Student: The target is the TfoX N-terminal domain-containing protein from Magnetospirillum.

Target sequence: MSRKPKGPSSEDQAAAGLAHELFSDLGPIRMRRMFGGAGLYCGELFFAIILDGVLYLKGDGDSADDYRAAGSEAFTWHNPKTGKDVTMNFFTLPEDAVDDADRALDWGRVALAAAMRAGMRNGGR

Starting minibinder: MTKAEKERLKNEIENATSPAEVRRILEEAEKDPEFAERFRDYAEARMDLLFAERAARERGNRLLYANKKERYQVAKFLMKRVLAALPD

Predicted structure:
């Protein structure tokens, strides 16, 4: 039996729709399929991902405490082969943003600032 | 394709130094079409990073490089997750 490529789940589609609704006022939003999820861009800035039906926003050392204070958690995967956790600097959408469009845009701007800081550090003179 | 062979191809992508090398690795992955489809997104992210590395070296714009590097790290992580889920 041939197996179709895994397409987006209904949860992935819902998260993509939510991200588009919440963040389109930041500027043009592009989604780019990443197997097992999606990456989100505003212009050239990679600022968010969708994994396993969950929307995560980019963070960094400057923003991580703000995300955590808002109840967000960094993406973590427990590797069953090594027994160790693998963590990325992407944080769940803060719950106060789910029903508050202005709060959601504020968090989107935090994510964009983190993406811009990464570019400035790599391009600094 | 065995799990060990798939893990080897992932490592070869990580260590690849040119888009042509990445394409050859993809051709080998096509022996297993279901795996190749998952593997293509990872390999594509690696190719984009290789192009962005050259552009950063030659033209100095580091923002593209930083964003392609982070996309590649996410793609590499997703590939690691896929491989960890395979039976031994």
């Amino acid at each position: 039996m041939s197996r179709k490529p895994k397409g987006p789940s209904s949860e992935d589609q819902a998260a993509a729709g939510l991200a588009h609704e919440l963040f389109s006022d930041l500027g043009p939003i592009r989604m780019r399929r990443m197997f097992g999820g999606a990456g989100l861009y505003c212009g050239e800035l990679f600022f968010a991902i969708i994994l396993d039906g969950v929307l995560y926003l980019k963070g960094d050392g400057d923003s991580a405490d703000d995300y955590r204070a808002a109840g967000s958690e960094a993406f973590t995967w427990h590797n069953p082969k090594t027994g160790k956790d693998v963590t990325m600097n992407f944080f769940t959408l803060p719950e106060d943003a789910v029903d508050d469009a202005d709060r959601a845009l504020d968090w989107g701007r935090v994510a964009l600032a983190a993406a811009m800081r990464a570019g400035m550090r790599n391009g600094g003179r | 394709m065995t799990k060990a062979e798939k893990e080897r191809l992932k490592n070869e992508i990580e260590n690849a130094t040119s888009p042509a090398e990445v394409r050859r690795i993809l051709e080998e992955a096509e022996k297993d079409p279901e795996f190749a489809e998952r593997f293509r997104d990872y390999a594509e992210a690696r190719m984009d990073l290789l192009f962005a590395e050259r552009a950063a070296r030659e033209r100095g714009n580091r923002l593209l490089y930083a964003n392609k590097k982070e996309r590649y790290q996410v793609a590499k992580f997703l590939m690691k997750r896929v491989l960890a889920a395979l039976p031994d």

However plausible they seem, all structures and binding effects here are computed predictions, not measurements.

Assess whether the binder edits Leu63→Tyr + Asp88→Trp damage binding.

Tutor: They do; predicted binding suffers. In the starting design, our reference, Leu63 on helix 4 rests against target Leu45 and Gly119, and loop residue Asp88 forms a salt bridge with target Lys81. The variant cannot be placed reliably on the target. Crowding by tyrosine or the lost charge could be responsible.

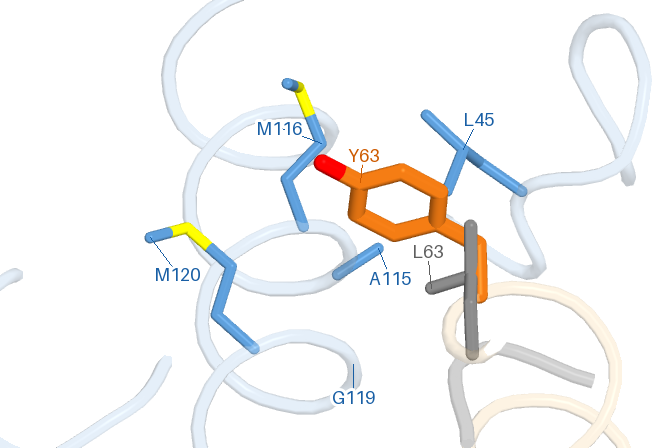
Leu63→Tyr near target Leu45, Met116 and Gly119, with the old side chain gray, the new one orange and target residues blue. Each close-up shows one of several predicted models, with close polar atoms joined by dashes; a bond that most other predictions lack is treated as absent in the text.

Student: True or false: Lys80→Leu would cost the binder some of its binding.

Tutor: True, the prediction is a loss. Lys80 on helix 4 lies against target Trp77, and with leucine the binding arrangement becomes uncertain. Lysine's long, charge-tipped chain may suit that ring better than a branched one.

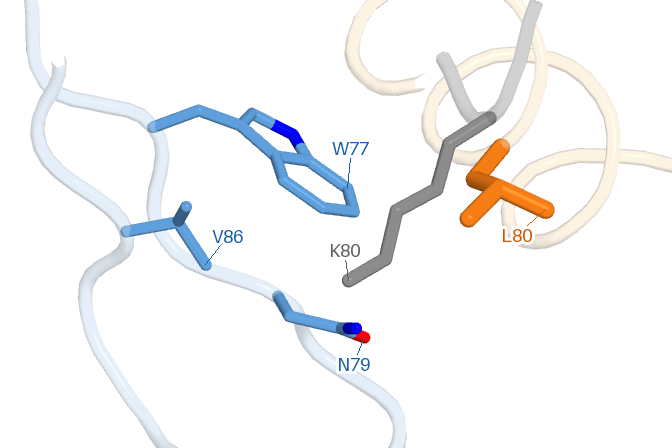
Lys80→Leu beside target Trp77, Asn79 and Val86.

Student: Categorise Glu37→Arg: affinity-enhancing, affinity-reducing or affinity-neutral.

Tutor: Affinity-neutral, as modelled. Glu37 on helix 3 touches target Pro5, while arginine finds no lasting partner. Elsewhere, binder Glu7 replaces Asp88 in pairing with target Lys81. The Pro5 contact seems dispensable, and the reference stays.

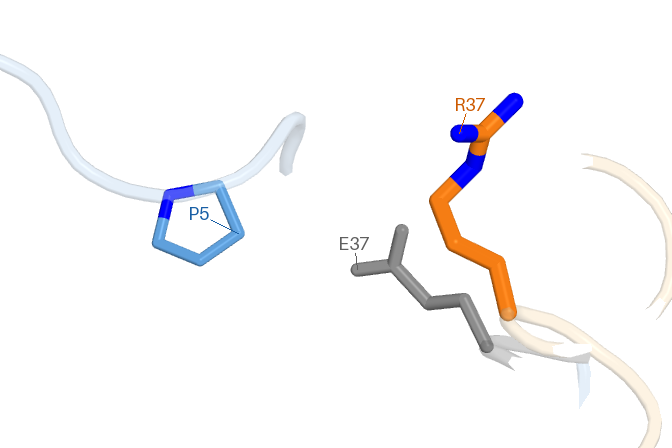
Glu37→Arg near target Pro5.

Student: Rate Lys3→Leu + Arg38→Tyr as a modification to binding.

Tutor: Beneficial, most likely, and the predicted gain is large. Lys3 on helix 1 puts a positive charge near target Lys81; leucine removes it and hardly reaches that residue. On helix 3, tyrosine takes over from arginine against target Phe35. Less repulsion and a ring-to-ring contact could each help, but the credit can't be divided. This candidate becomes the reference.

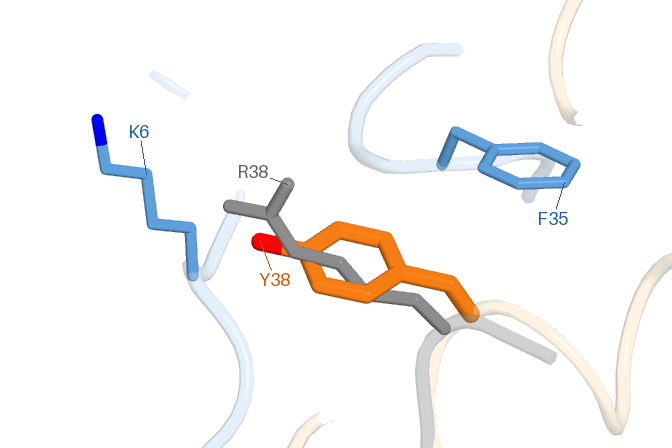
Arg38→Tyr beside target Lys6 and Phe35.

Student: Pick the right word for the Phe77→Leu variant's binding: stronger or weaker?

Tutor: Stronger, by prediction. Binder Phe77 on helix 4 meets target Phe75, Trp77, Val86 and Met88. Leucine gives up Phe75 and keeps the others, so a smaller hydrophobic side chain may settle more easily into this patch. Leu77 joins the reference.

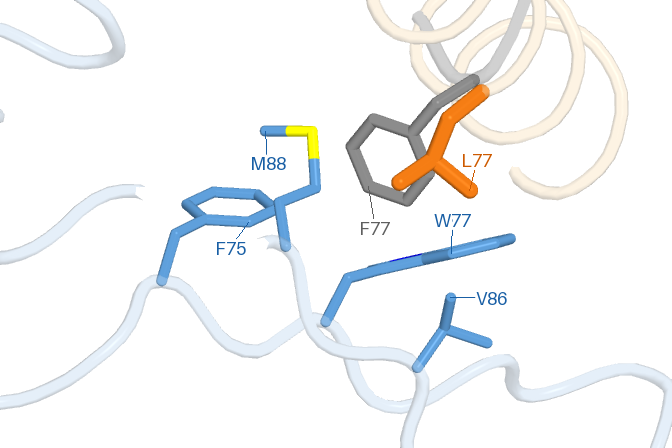
Phe77→Leu among target Phe75, Trp77, Val86 and Met88.

Student: How does binding shift, if at all, with Val74→Tyr + Ala84→Asp?

Tutor: It shifts downward in the prediction. Both sit on helix 4. Val74 nestles among target Met34, Phe46, Met88 and Phe90; tyrosine loses Met34 and hydrogen-bonds to target Lys58. Ala84 touches target Trp77 and Pro80, whereas aspartate hydrogen-bonds to target Trp77, Asn79 and Lys81.

Meanwhile, binder Leu63 loses target Leu45 and Met116, and binder Asn67 loses its hydrogen bond to the backbone of target Phe46. The new bonds may come at the price of a displaced helix, though either edit could cause that.

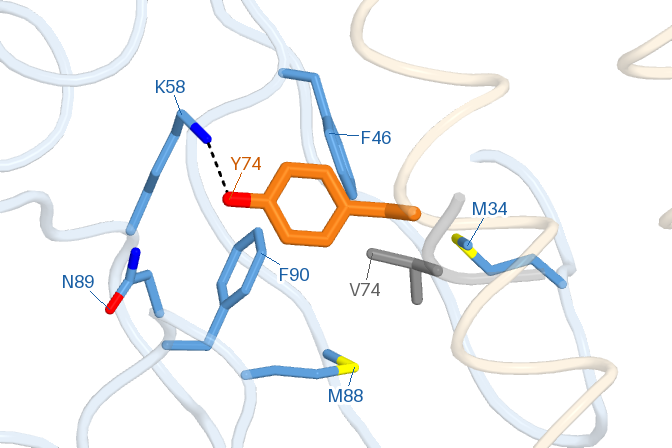
Val74→Tyr among target Met34, Phe46, Lys58, Met88 and Phe90.

Student: Assess whether Asn67→Lys damages binding.

Tutor: It does; predicted binding suffers badly. Asn67 on helix 4 fits against target Glu44, Leu45 and Phe46, and hydrogen-bonds to the Phe46 backbone. Lysine keeps only Glu44, now through a salt bridge, and binder Leu63 and Leu64 lose contacts too. The short amide probably anchors this stretch in a way that a flexible charged chain cannot.

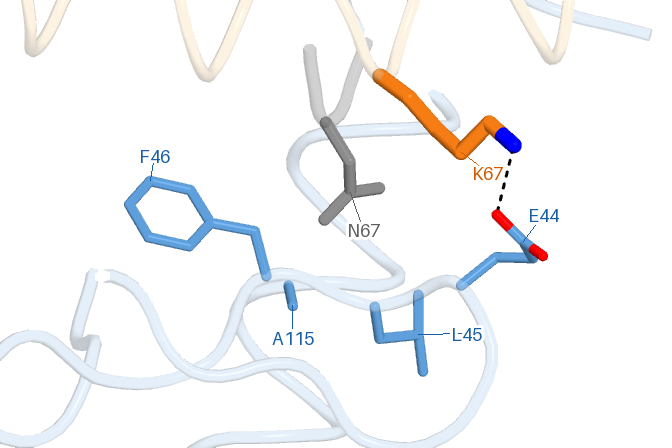
Asn67→Lys beside target Glu44, Leu45, Phe46 and Ala115.

Student: True or false: Leu77→Ile + Leu78→Tyr would cost some binding.

Tutor: True, binding is predicted to fall. Isoleucine trades target Trp77 for Phe75 while keeping Val86 and Met88. Next along helix 4, Leu78 touches target Met34, Phe35 and Leu51, but tyrosine retains only Phe35. A bulky, polar-tipped ring may fit that hydrophobic spot poorly, although isoleucine could share the blame.

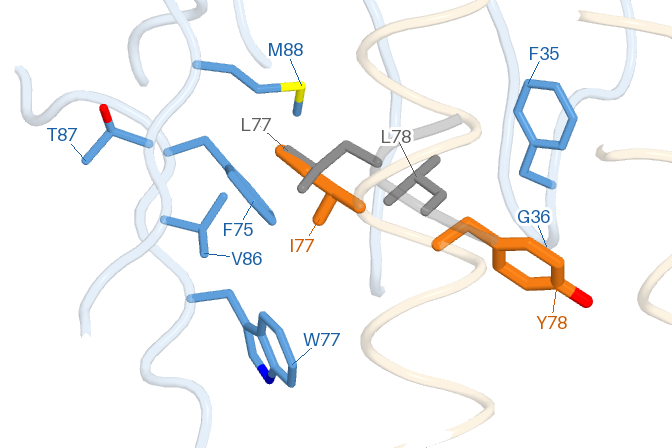
Leu77→Ile + Leu78→Tyr near target Phe35, Phe75, Trp77, Val86 and Met88.

Student: Categorise Arg71→Phe + Leu77→Val by its effect on affinity.

Tutor: Affinity-enhancing, according to the prediction. Arg71 on helix 4 touches target Phe46 but sits near the like charge of target Arg32. Phenylalanine removes that charge and lies against target Arg32, Met34, Tyr41 and Phe46. Valine lets go of target Trp77 and keeps Val86 and Met88. Replacing repulsion with hydrophobic packing is an appealing explanation, but neither edit is tested alone. Both enter the reference.

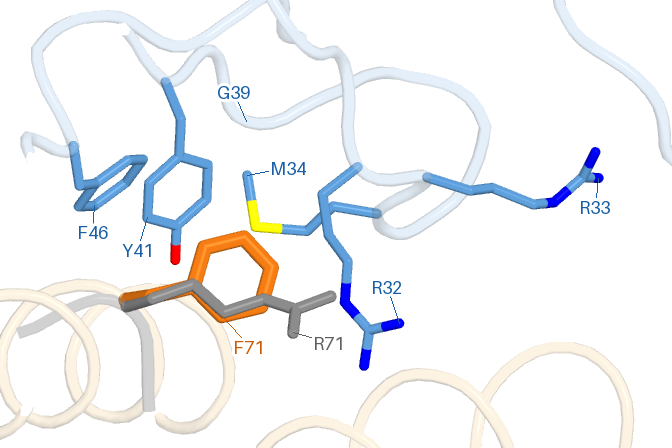
Arg71→Phe among target Arg32, Met34, Tyr41 and Phe46.

Student: Rate Leu3→Arg + Arg81→Asn as a modification.

Tutor: Harmful, most likely, going by the prediction. Arg3 brings a positive charge back near target Lys81. Binder Arg81 on helix 4 pairs with target Asp52 and leans on target Trp77; asparagine keeps Trp77 and hydrogen-bonds to it, but loses the salt bridge. Both edits plausibly worsen the charge match.

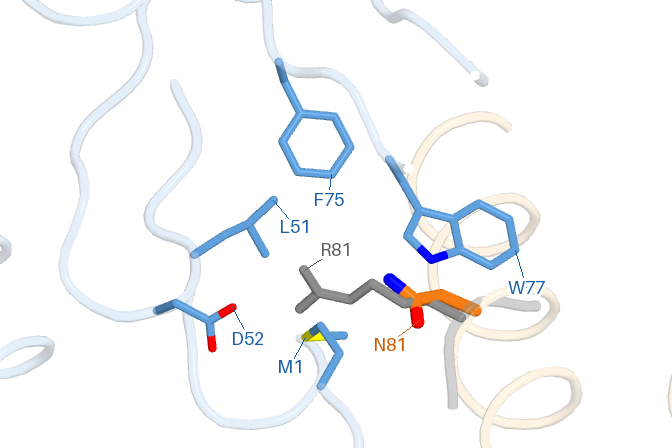
Arg81→Asn near target Leu51, Asp52 and Trp77.

Student: Is binding stronger or weaker with Leu3→Trp + Arg62→Ser?

Tutor: Neither; it is predicted to be about equal. Tryptophan, like leucine, only grazes target Lys81. Arg62 on helix 4 touches target Gly123, while serine just brushes Gly119 and Gly123. Both positions look peripheral, and the reference is unchanged.

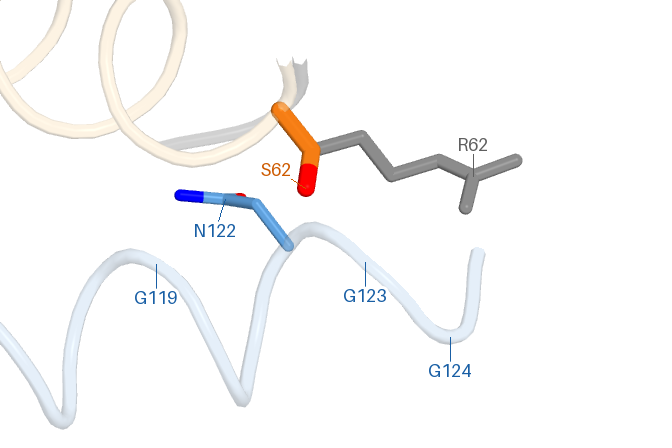
Arg62→Ser near target Gly119, Asn122 and Gly123.

Student: Can you tell me how binding shifts with Glu44→Tyr + Asp48→Glu?

Tutor: It doesn't shift appreciably in the prediction. Both positions on helix 3 face target Arg32. Binder Glu44 makes a backbone hydrogen bond with it, whereas tyrosine scarcely reaches it. Glu48 preserves the salt bridge that Asp48 makes, which may be what counts. Neither edit is kept.

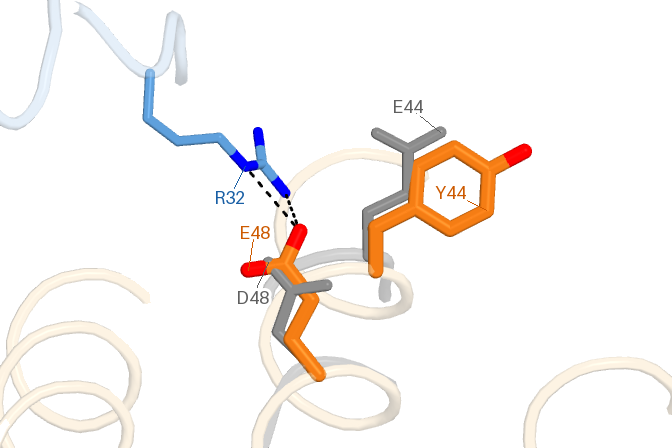
Glu44→Tyr + Asp48→Glu beside target Arg32.

Student: Assess whether Tyr38→Phe damages binding.

Tutor: It doesn't; predicted binding is stable. Either ring sits against target Phe35, suggesting that the hydroxyl adds little. The reference keeps tyrosine.

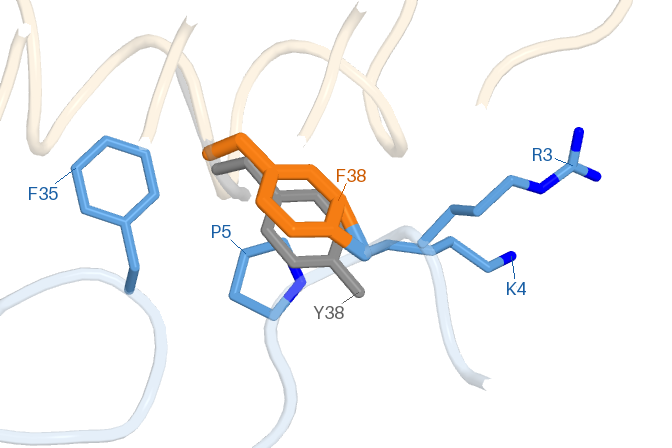
Tyr38→Phe near target Arg3, Pro5 and Phe35.

Student: True or false: Arg81→Lys would cost some binding.

Tutor: False; binding is expected to hold. Lysine keeps both the salt bridge to target Asp52 and the contact with target Trp77, so either long, positive side chain seems to serve. Arginine stays in the reference.

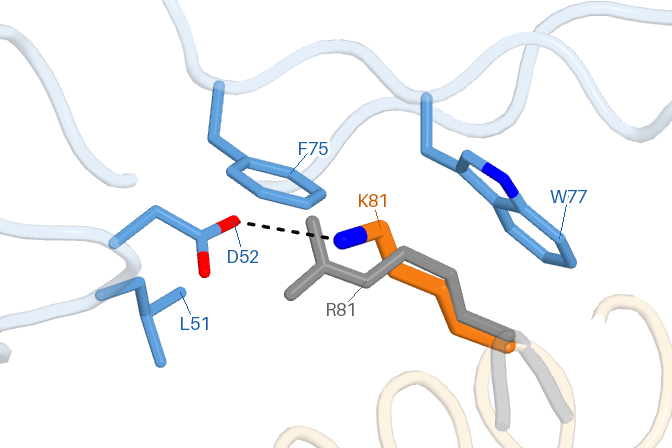
Arg81→Lys beside target Asp52 and Trp77.

Student: Categorise Glu37→Asp + Ala84→Val by its effect on affinity.

Tutor: Affinity-neutral, as computed. Glu37 touches target Lys6 in the current reference, and aspartate touches Pro5 instead. Valine keeps alanine's contact with target Trp77 and adds Pro80 and Lys81. The extra packing brings no evident net gain, and the edits are not carried forward.

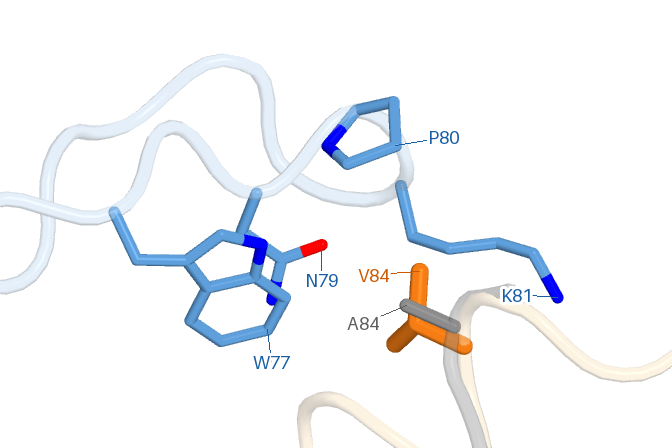
Ala84→Val beside target Trp77, Pro80 and Lys81.

Student: Rate Tyr42→Leu as a modification.

Tutor: Neutral, most likely, on the predictions. Tyrosine and leucine at this helix 3 position both only skim target Phe35, so there is probably little to gain or lose. The reference stands.

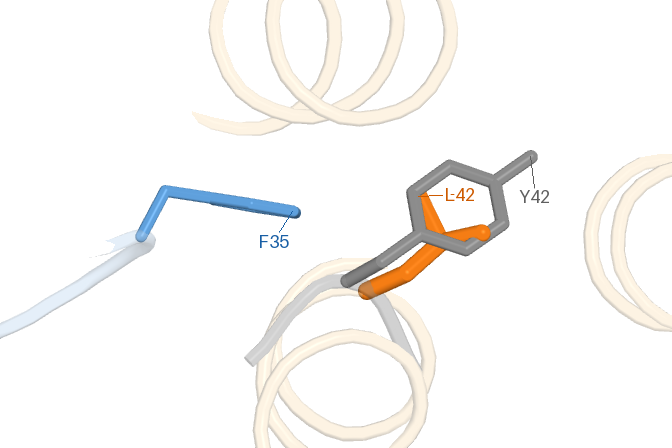
Tyr42→Leu near target Phe35.

Student: Which design comes out best overall?

Tutor: The one carrying Lys3→Leu + Arg38→Tyr + Arg71→Phe + Phe77→Val, with position 77 changed by way of leucine. It is predicted to bind far better than the start, and its modelled interface is confident.

Final sequence: MTLAEKERLKNEIENATSPAEVRRILEEAEKDPEFAEYFRDYAEARMDLLFAERAARERGNRLLYANKKEFYQVAKVLMKRVLAALPD

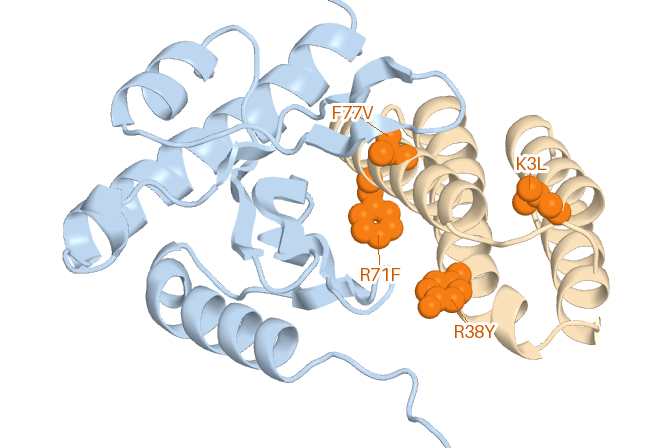
The final complex, with the target pale blue, the binder pale orange and the side chains that differ from the start as orange spheres.

Student: What does this target want from a binder?

Tutor: The predictions favor a closely fitted, largely hydrophobic face on helix 4. Binder Phe71, Val74 and Leu78 gather around target Met34, reaching Phe46 on one side and Phe35 on the other. A modest aliphatic residue at 77 covers target Val86 and Met88, and Leu63 meets target Leu45. From helix 3, an aromatic ring at 38 sits against target Phe35.

They also favor well-placed polar residues: Asn67 bonding to the backbone of target Phe46, Lys80 along target Trp77, and arginine or lysine at 81 for target Asp52. An acid at 48 pairs with target Arg32 whichever length is tried. Binder positions 37, 42, 44 and 62 appear tolerant.

The clearest things to avoid are lysine at 67 and leucine at 80. With less certainty, since the evidence comes from paired edits, the predictions also disfavor tyrosine at 63, 74 or 78, and positive charge at 3 or 71, where the target presents positive charges of its own.